The target is a bacterial pyridoxamine 5'-phosphate oxidase N-terminal domain-containing protein.

Target sequence: MKTTIDSTIKQYINQSVLCWLATLDEDHFPNVSPKEMFTCIDDKTLLIANIASPNSVRNIRVHNKVCVSFIDVFVQKGYKVKGIARIIEKNDIDFETKAGIIKSLFTDKFPIHELIEIEVQKIALIQAPSYVLFPEITAEEQIESAKQTYHKQL

Starting minibinder: GRRRSRADRDLDSLVNLLHFDVTDDDIRSIGDDEDRAEMLRHIEYAKESFEAVLDDDDFSPEVKAYAREQVARAERYLDRYQ

In silico complex, binder last:
């Protein structure tokens, strides 16, 4: 079981337009929210800015175990990260430094009032079974297959 | 400021960062008065982000119209539940 973010996982984080943040509400139903402003700040910590989605913050305050997933849908590889979330607010000593990291990576056009910080507990690979069944298959072959599939949808 | 480590995004596409997904049912399901006030505070934060779009003349009229609708939506929540 992988418990730290290595260079390959960092590459997937940096290349992903969005991740999916799963949280649990008071009635124990999962909520899944897209988050675009996310990064890792070290090999055990994800950082997410939450600027327009109140439900994620409310859920984390009630139950702090979360899952973040990000996948390249053309390559059909990615990761799911289970962790412990906390809300970083403006009165936290580290807030301005961490908000600055997000602003420098994405934009400073929108106010940031709270950040979601996730301490990584477990990391699992998500991959199409073809990579296991056919070890010689390349990412390029999977990308081409995905393009044909998505092109038919147009 | 500008983004430094990922490719610059088209300005209008920055609106995609504003996933305003709260519903009347989400707010109505909150029984505790302090918890509801917390939700409404976050709705005010969302409103502030859409107002930043309106205050920036570089966004297109179409994106500004969308932001104006989201400000109105946030204001209706604040009026109804506060």
């Amino acid at each position: 079981m992988k418990t730290t973010i290595d260079s390959t996982i960092k590459q997937y984080i940096n290349q992903s337009v969005l991740c999916w943040l799963a949280t649990l509400d008071e009635d124990h139903f999962p909520n899944v929210s897209p988050k675009e402003m996310f990064t890792c700040i070290d090999d055990k910590t994800l950082l997410i800015a939450n600027i327009a989605s109140p439900n994620s913050v409310r859920n984390i305050r009630v139950h702090n175990k979360v899952c973040v997933s990000f996948i390249d849908v053309f390559v059909q590889k990615g990761y799911k990260v289970k962790g412990i979330a906390r809300i970083i607010e403006k009165n936290d000593i580290d807030f301005e430094t961490k908000a600055g990291i997000i602003k420098s990576l994405f934009t400073d056009k929108f106010p940031i009032h709270e950040l979601i910080e996730i301490e990584v507990q477990k990391i699992a690979l998500i991959q199409a079974p073809s990579y296991v069944l056919f070890p010689e298959i390349t990412a390029e072959e999977q990308i081409e297959s995905a393009k044909q599939t998505y092109h038919k949808q147009l | 400021g500008r983004r430094r480590s990922r490719a610059d995004r088209d300005l209008d596409s920055l609106v995609n960062l504003l996933h305003f997904d709260v519903t009347d049912d989400d707010i109505r399901s909150i029984g505790d008065d302090e918890d509801r006030a917390e939700m409404l505070r976050h709705i005010e934060y969302a409103k502030e982000s859409f107002e930043a779009v309106l205050d920036d003349d570089d966004f297109s009229p179409e994106v500004k119209a969308y932001a104006r609708e989201q400000v109105a939506r946030a204001e209706r929540y604040l009026d109804r539940y506060q």

All structures and effects on binding here are computed, and none has been tested by experiment.

The binder's Ile30 sits in a loop and rests against the target's Arg58. What is the expected affinity change for p.Ile30Tyr? A decrease. The variant cannot be placed on the target with confidence, so its contacts are unknown. One possibility is that a long, flat ring does not fit where a compact branched side chain does. The starting design remains the incumbent, the best so far.

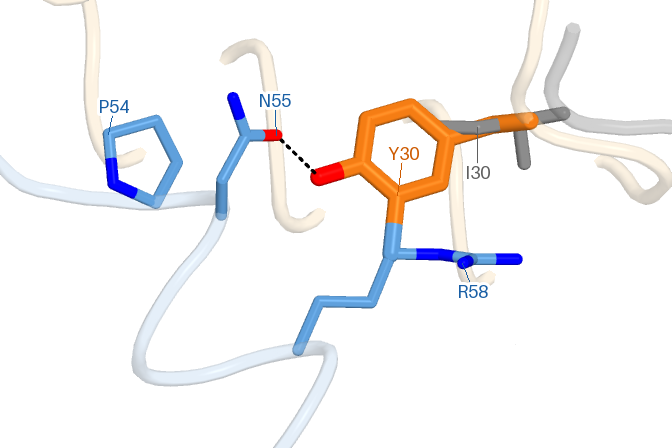
Close-up of p.Ile30Tyr with the target's Pro54, Asn55 and Arg58, showing the old side chain in gray, the new one in orange and target residues in blue. In every panel, a dashed line is a polar contact in that particular model; the text goes by what most predictions agree on, which may be fewer bonds.

Leu17, in the binder's first helix, touches the target's Glu36, Met37 and Phe110. Is the p.Leu17Asn variant predicted to be a poorer binder than the incumbent? No, a better one, and the edit is kept. Asn17 hydrogen-bonds to Glu36 and touches the target's Leu18, while the binder's Val15 picks up contact with Phe110. An amide probably suits the neighboring carboxylate better than leucine, which has no hydrogen bond to offer.

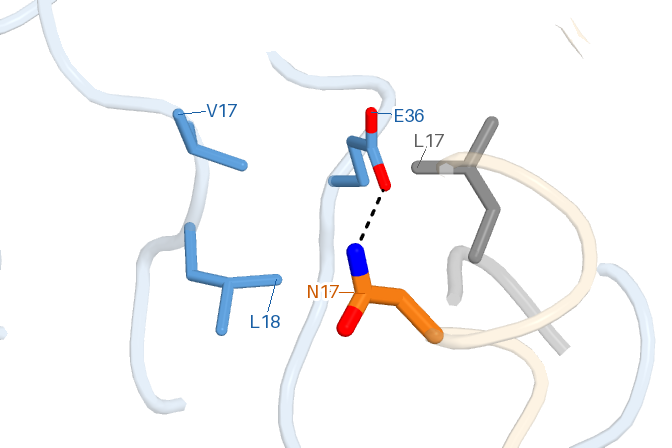
Close-up of p.Leu17Asn with the target's Val17, Leu18 and Glu36, the old binder laid onto the new pose.

On the binder's third helix, Glu48 hydrogen-bonds to the target's His113. Does p.Glu48Arg weaken predicted binding? Yes, and the incumbent stays. Arg48 only grazes the target's Pro111 and His113, and the binder's Ser49 loses its hydrogen bond to the backbone of the target's Ile51. The histidine seems to prefer an acceptor here, a role arginine fills poorly.

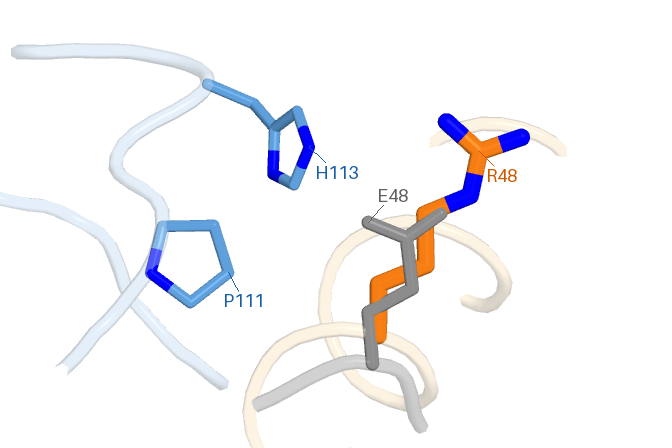
Close-up of p.Glu48Arg with the target's Pro111 and His113.

One helical turn away, the binder's Tyr45 lies against the same His113. How is affinity expected to change with p.Tyr45Arg? It falls, so the edit is dropped. Arg45 keeps the histidine contact, adds a backbone hydrogen bond with it and forms salt bridges to the target's Glu89 and Glu114. Elsewhere, the binder's Arg9, Val15 and Asn17 lose contacts gained with the asparagine edit. Those losses, or the missing ring, may outweigh salt bridges that must compete with water.

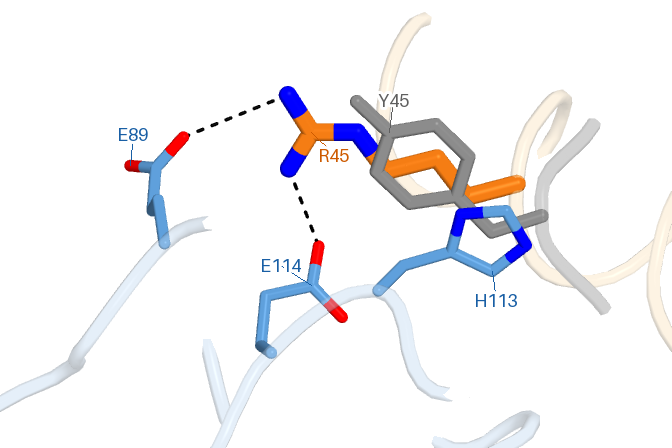
Close-up of p.Tyr45Arg with the target's Glu89, His113 and Glu114.

His42, also on the binder's third helix, touches the target's Pro54 and Val57 and hydrogen-bonds to its Glu114. Is the p.His42Ser variant a poorer binder in the prediction? No, it is a better binder and becomes the incumbent. Ser42 gives up Val57 but keeps both the proline contact and the hydrogen bond, and the binder's Asp35 now reaches the target's Arg58. A hydroxyl appears to do the essential job with less bulk, perhaps letting the helix settle more comfortably.

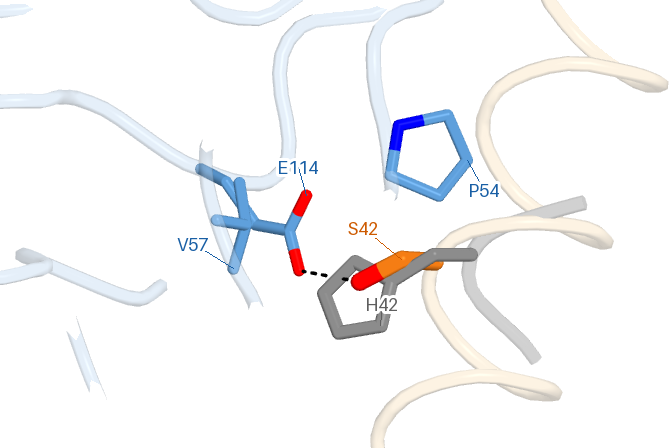
Close-up of p.His42Ser with the target's Pro54, Val57 and Glu114.

The next round changes two acidic binder residues: Asp26 in the second helix, which hydrogen-bonds to the target's Asn55, and Glu38 in the third, which forms a salt bridge with the target's Arg61. Do p.Asp26Trp and p.Glu38Lys together make a weaker predicted binder? Yes, far weaker, and neither is kept. No reliable binding arrangement emerges. Tryptophan could crowd a polar site and lysine could repel the arginine, but the pair does not reveal which matters.

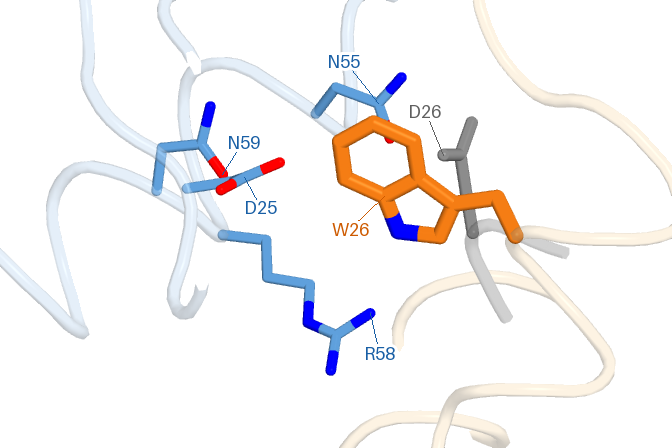
Close-up of p.Asp26Trp with the target's Asp25, Asn55, Arg58 and Asn59.

Back in the first helix, the binder's Leu14 nestles against the target's Glu36, Thr107 and Phe110. What affinity change is expected for p.Leu14Asn? A decrease, leaving the incumbent in place. Asn14 merely brushes Glu36, and the binder's Arg9 loses its salt bridge to that residue. The swap that helps at position 17 finds no hydrogen bond here, and it probably leaves the phenylalanine without a useful nonpolar partner.

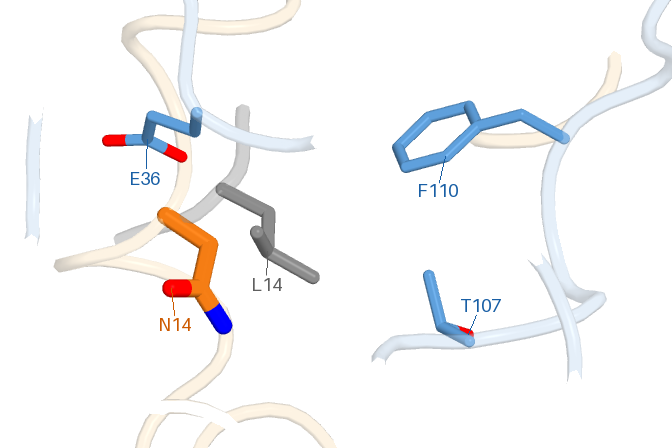
Close-up of p.Leu14Asn with the target's Glu36, Thr107 and Phe110.

The binder's His19, in a loop, touches the target's Pro34, while Ser29 in the second helix skims the target's Glu26. Is a variant carrying p.His19Asp and p.Ser29Arg predicted to bind more poorly than the incumbent? No, it binds better in the model, and both edits carry forward. Asp19 stays against Pro34, hydrogen-bonds to the target's Ser33 and makes a backbone hydrogen bond with its Ser53. Arg29 forms salt bridges with the target's Asp25 and Asp27, though the binder's Glu38 loses its bridge to the target's Arg61. Both new side chains find complementary partners, so either or both may account for the gain.

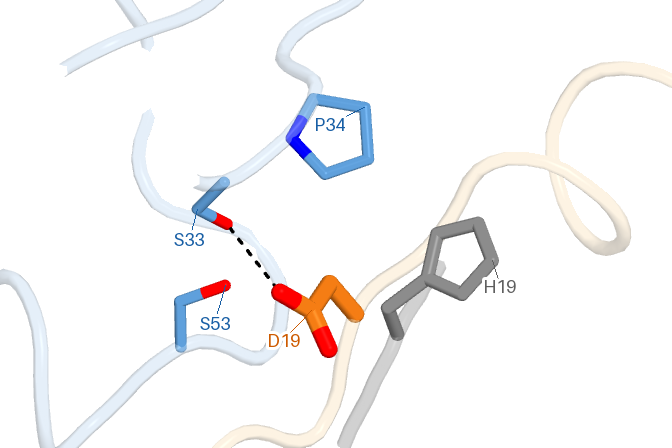
Close-up of p.His19Asp with the target's Ser33, Pro34 and Ser53.

The binder's Tyr45 now touches both His113 and Glu114 of the target. Does p.Tyr45His weaken the computed binding? No, it is essentially unchanged, and the incumbent stays. His45 keeps only the His113 contact. The binder's Glu38 regains its salt bridge, while its Arg6 and Ala7 lose hydrogen bonds to the target. Set beside the arginine result, this suggests that a ring suits position 45, though it need not be tyrosine.

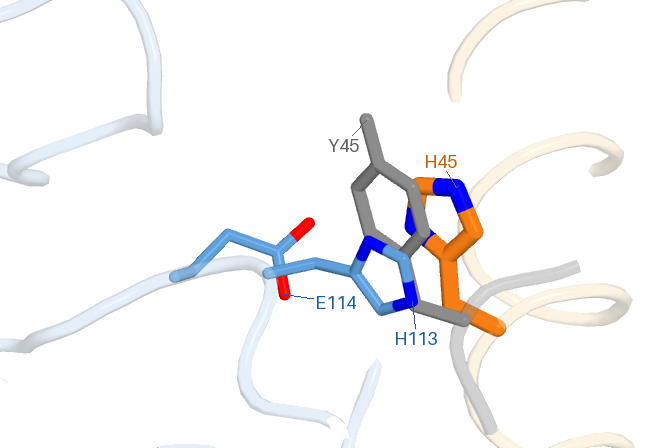
Close-up of p.Tyr45His with the target's His113 and Glu114.

The following round repeats that edit and also changes the binder's Asp19, which engages the target's Ser33, Pro34 and Ser53. What is the expected affinity change for p.Asp19Tyr with p.Tyr45His? A decrease, so both are set aside. Tyr19 keeps the backbone bond to Ser53 and touches Ser33 and Pro34, but no longer hydrogen-bonds to Ser33. His45 touches the target's His113 and bonds to its Glu114. Because the histidine edit is about neutral alone, the likely cause is the tyrosine, which displaces a small hydrogen-bond acceptor.

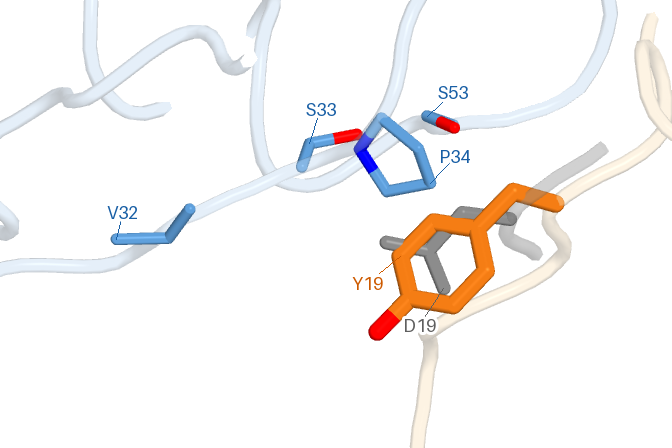
Close-up of p.Asp19Tyr with the target's Val32, Ser33, Pro34 and Ser53.

Ile43, in the binder's third helix, leans on the target's Pro54. Is the p.Ile43Asp variant a poorer predicted binder than the incumbent? Yes, far poorer, and it is discarded. Its position on the target is too uncertain to read contacts from. Pressing a carboxylate against a nonpolar proline ring would strip away water with nothing in return, and aspartate may also destabilize the helix.

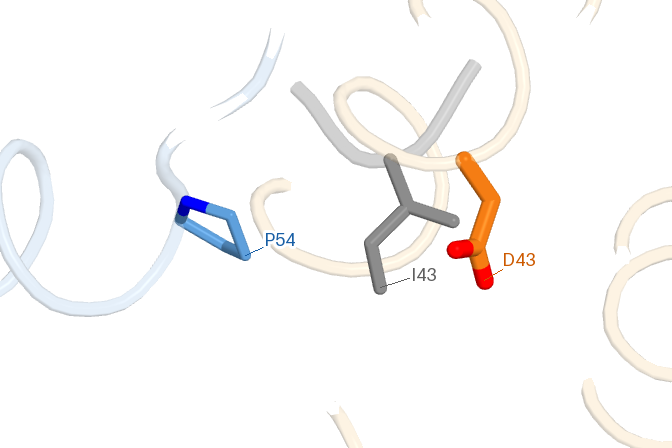
Close-up of p.Ile43Asp with the target's Pro54.

Ser13, in the binder's first helix, makes only glancing contact with the target's Glu36. Does p.Ser13Lys make this binder weaker in the prediction? Yes, much weaker, so the serine stays. Lys13 forms a salt bridge with Glu36 and reaches the target's Met37, Phe106 and Thr107. However, the whole binder shifts, and its Arg6 loses hydrogen bonds to the backbone of the target's Ile13 and Asn14. The long side chain seems to fit only by disturbing the rest of the interface.

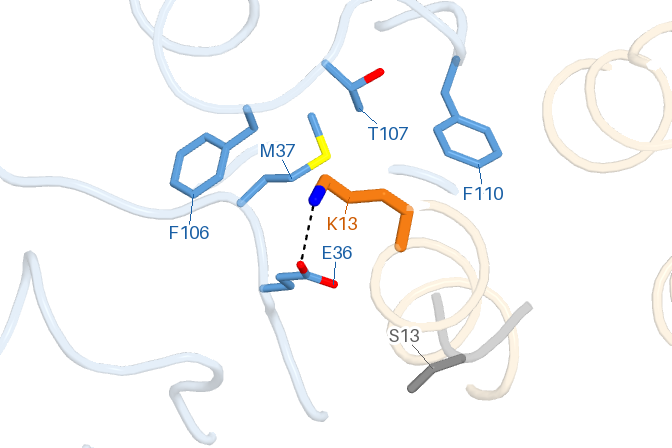
Close-up of p.Ser13Lys with the target's Glu36, Met37, Phe106, Thr107 and Phe110, the old binder laid onto the new pose.

On the binder's third helix, Glu38 now hardly reaches the target's Arg61, while Ser49 touches the target's Ile51 and hydrogen-bonds to its backbone. What is expected of affinity with p.Glu38His and p.Ser49Met? A large decrease, and neither edit survives. The model finds no dependable placement. Methionine cannot reproduce the serine's side-chain hydrogen bond, which makes it a plausible cause, but the two edits are not separated.

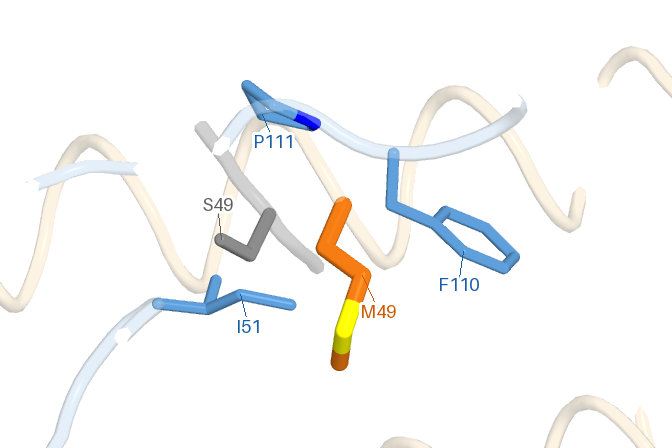
Close-up of p.Ser49Met with the target's Ile51, Phe110 and Pro111.

Another round pairs the binder's Ser49, still bonded to the target's Ile51, with Glu48, which touches and hydrogen-bonds to the target's His113. Is the variant with p.Glu48Asp and p.Ser49Asn predicted to be a poorer binder? No, an equivalent one, so the incumbent holds. Asp48 keeps the bond to His113 and touches the target's Pro111. Asn49 keeps the bond to Ile51 and also meets the target's Phe110 and Pro111. Preserving both hydrogen bonds probably explains the tolerance, and the extra contacts bring no evident net benefit.

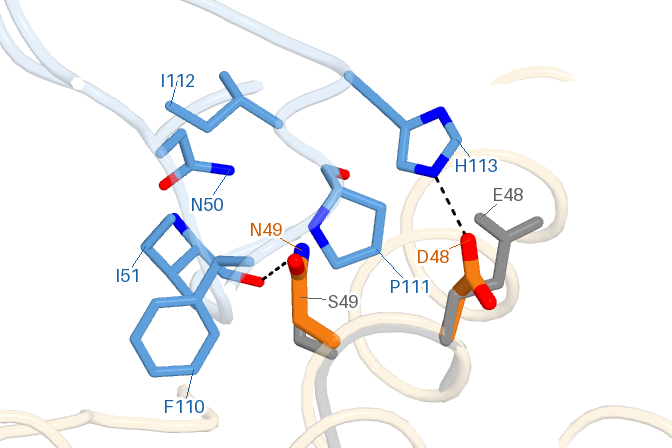
Close-up of p.Ser49Asn and p.Glu48Asp with the target's Ile51, Phe110, Pro111 and His113.

The binder's Leu11, in the first helix, lies along the target's Lys109, and Met39, in the third, covers the target's Pro54 and Arg58. Do p.Leu11Gln and p.Met39Ser weaken predicted binding? Yes, greatly, and both are dropped. Gln11 still touches Lys109, but Ser39 scarcely reaches either of its partners, and the binder's Arg6 again loses its hold on the target's Ile13 and Asn14. Uncovering the proline is a plausible reason, although the glutamine may contribute too.

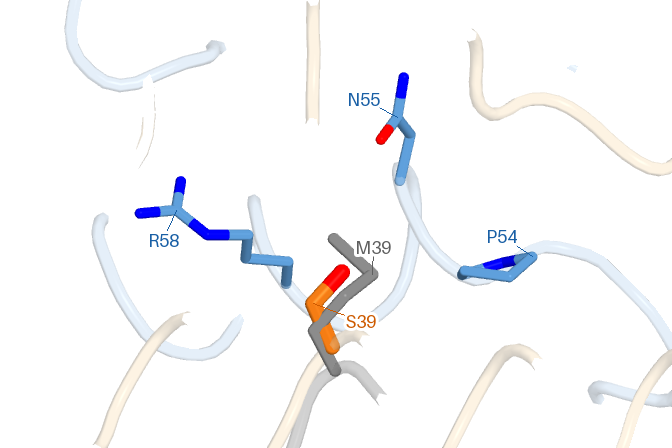
Close-up of p.Met39Ser with the target's Pro54, Asn55 and Arg58.

Arg3, in the binder's N-terminal loop, touches the target's Gln15. What is the expected affinity change for p.Arg3Gln? None to speak of, and the incumbent stays. Gln3 makes no lasting contact, and the binder's Arg9 loses its links to the target's Ser16 and Phe106. The original contact is probably peripheral, as is common near a flexible chain end.

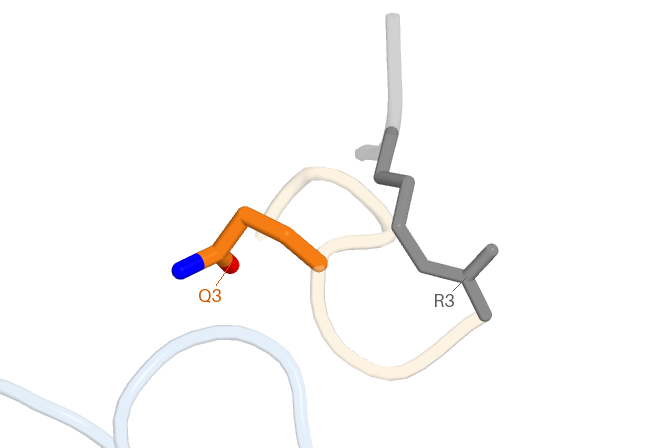
Close-up of p.Arg3Gln, the old binder laid onto the new pose, with no target residue near enough to be drawn.

The best design overall carries p.Leu17Asn, p.His19Asp, p.Ser29Arg and p.His42Ser. It is predicted to bind far better than the starting design, with a confidently modeled interface.

Final sequence: GRRRSRADRDLDSLVNNLDFDVTDDDIRRIGDDEDRAEMLRSIEYAKESFEAVLDDDDFSPEVKAYAREQVARAERYLDRYQ

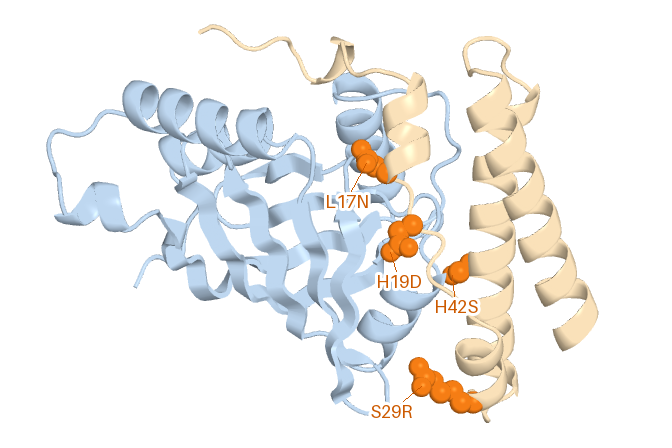
The whole final complex, with the target in pale blue, the binder in pale orange and the side chains that differ from the start as orange spheres.

For this target, the predictions favor nonpolar cover at two spots. The binder's Leu14, supported by Val15, Leu18 and Val53, lies against the target's Phe110. The binder's Ile43 and probably Met39 supply useful cover for the target's Pro54, and nearby, at binder position 30, isoleucine is preferred to tyrosine.

Around these patches, the predictions favor compact polar side chains with specific partners: binder Asn17 for the target's Glu36, Asp19 for its Ser33, and Ser42 for its Glu114. Beside the target's His113, they favor a ring at binder position 45 and an acid at 48, followed by serine or asparagine at 49 to bond with the backbone of the target's Ile51. The binder's Arg29 complements the target's Asp25 and Asp27, though its own contribution is not isolated.

The predictions argue against a negative charge at binder position 43, a small polar residue at 14, and long basic side chains at 13, 45 or 48. In these models, a new salt bridge is a poor trade when it unsettles contacts the binder already makes.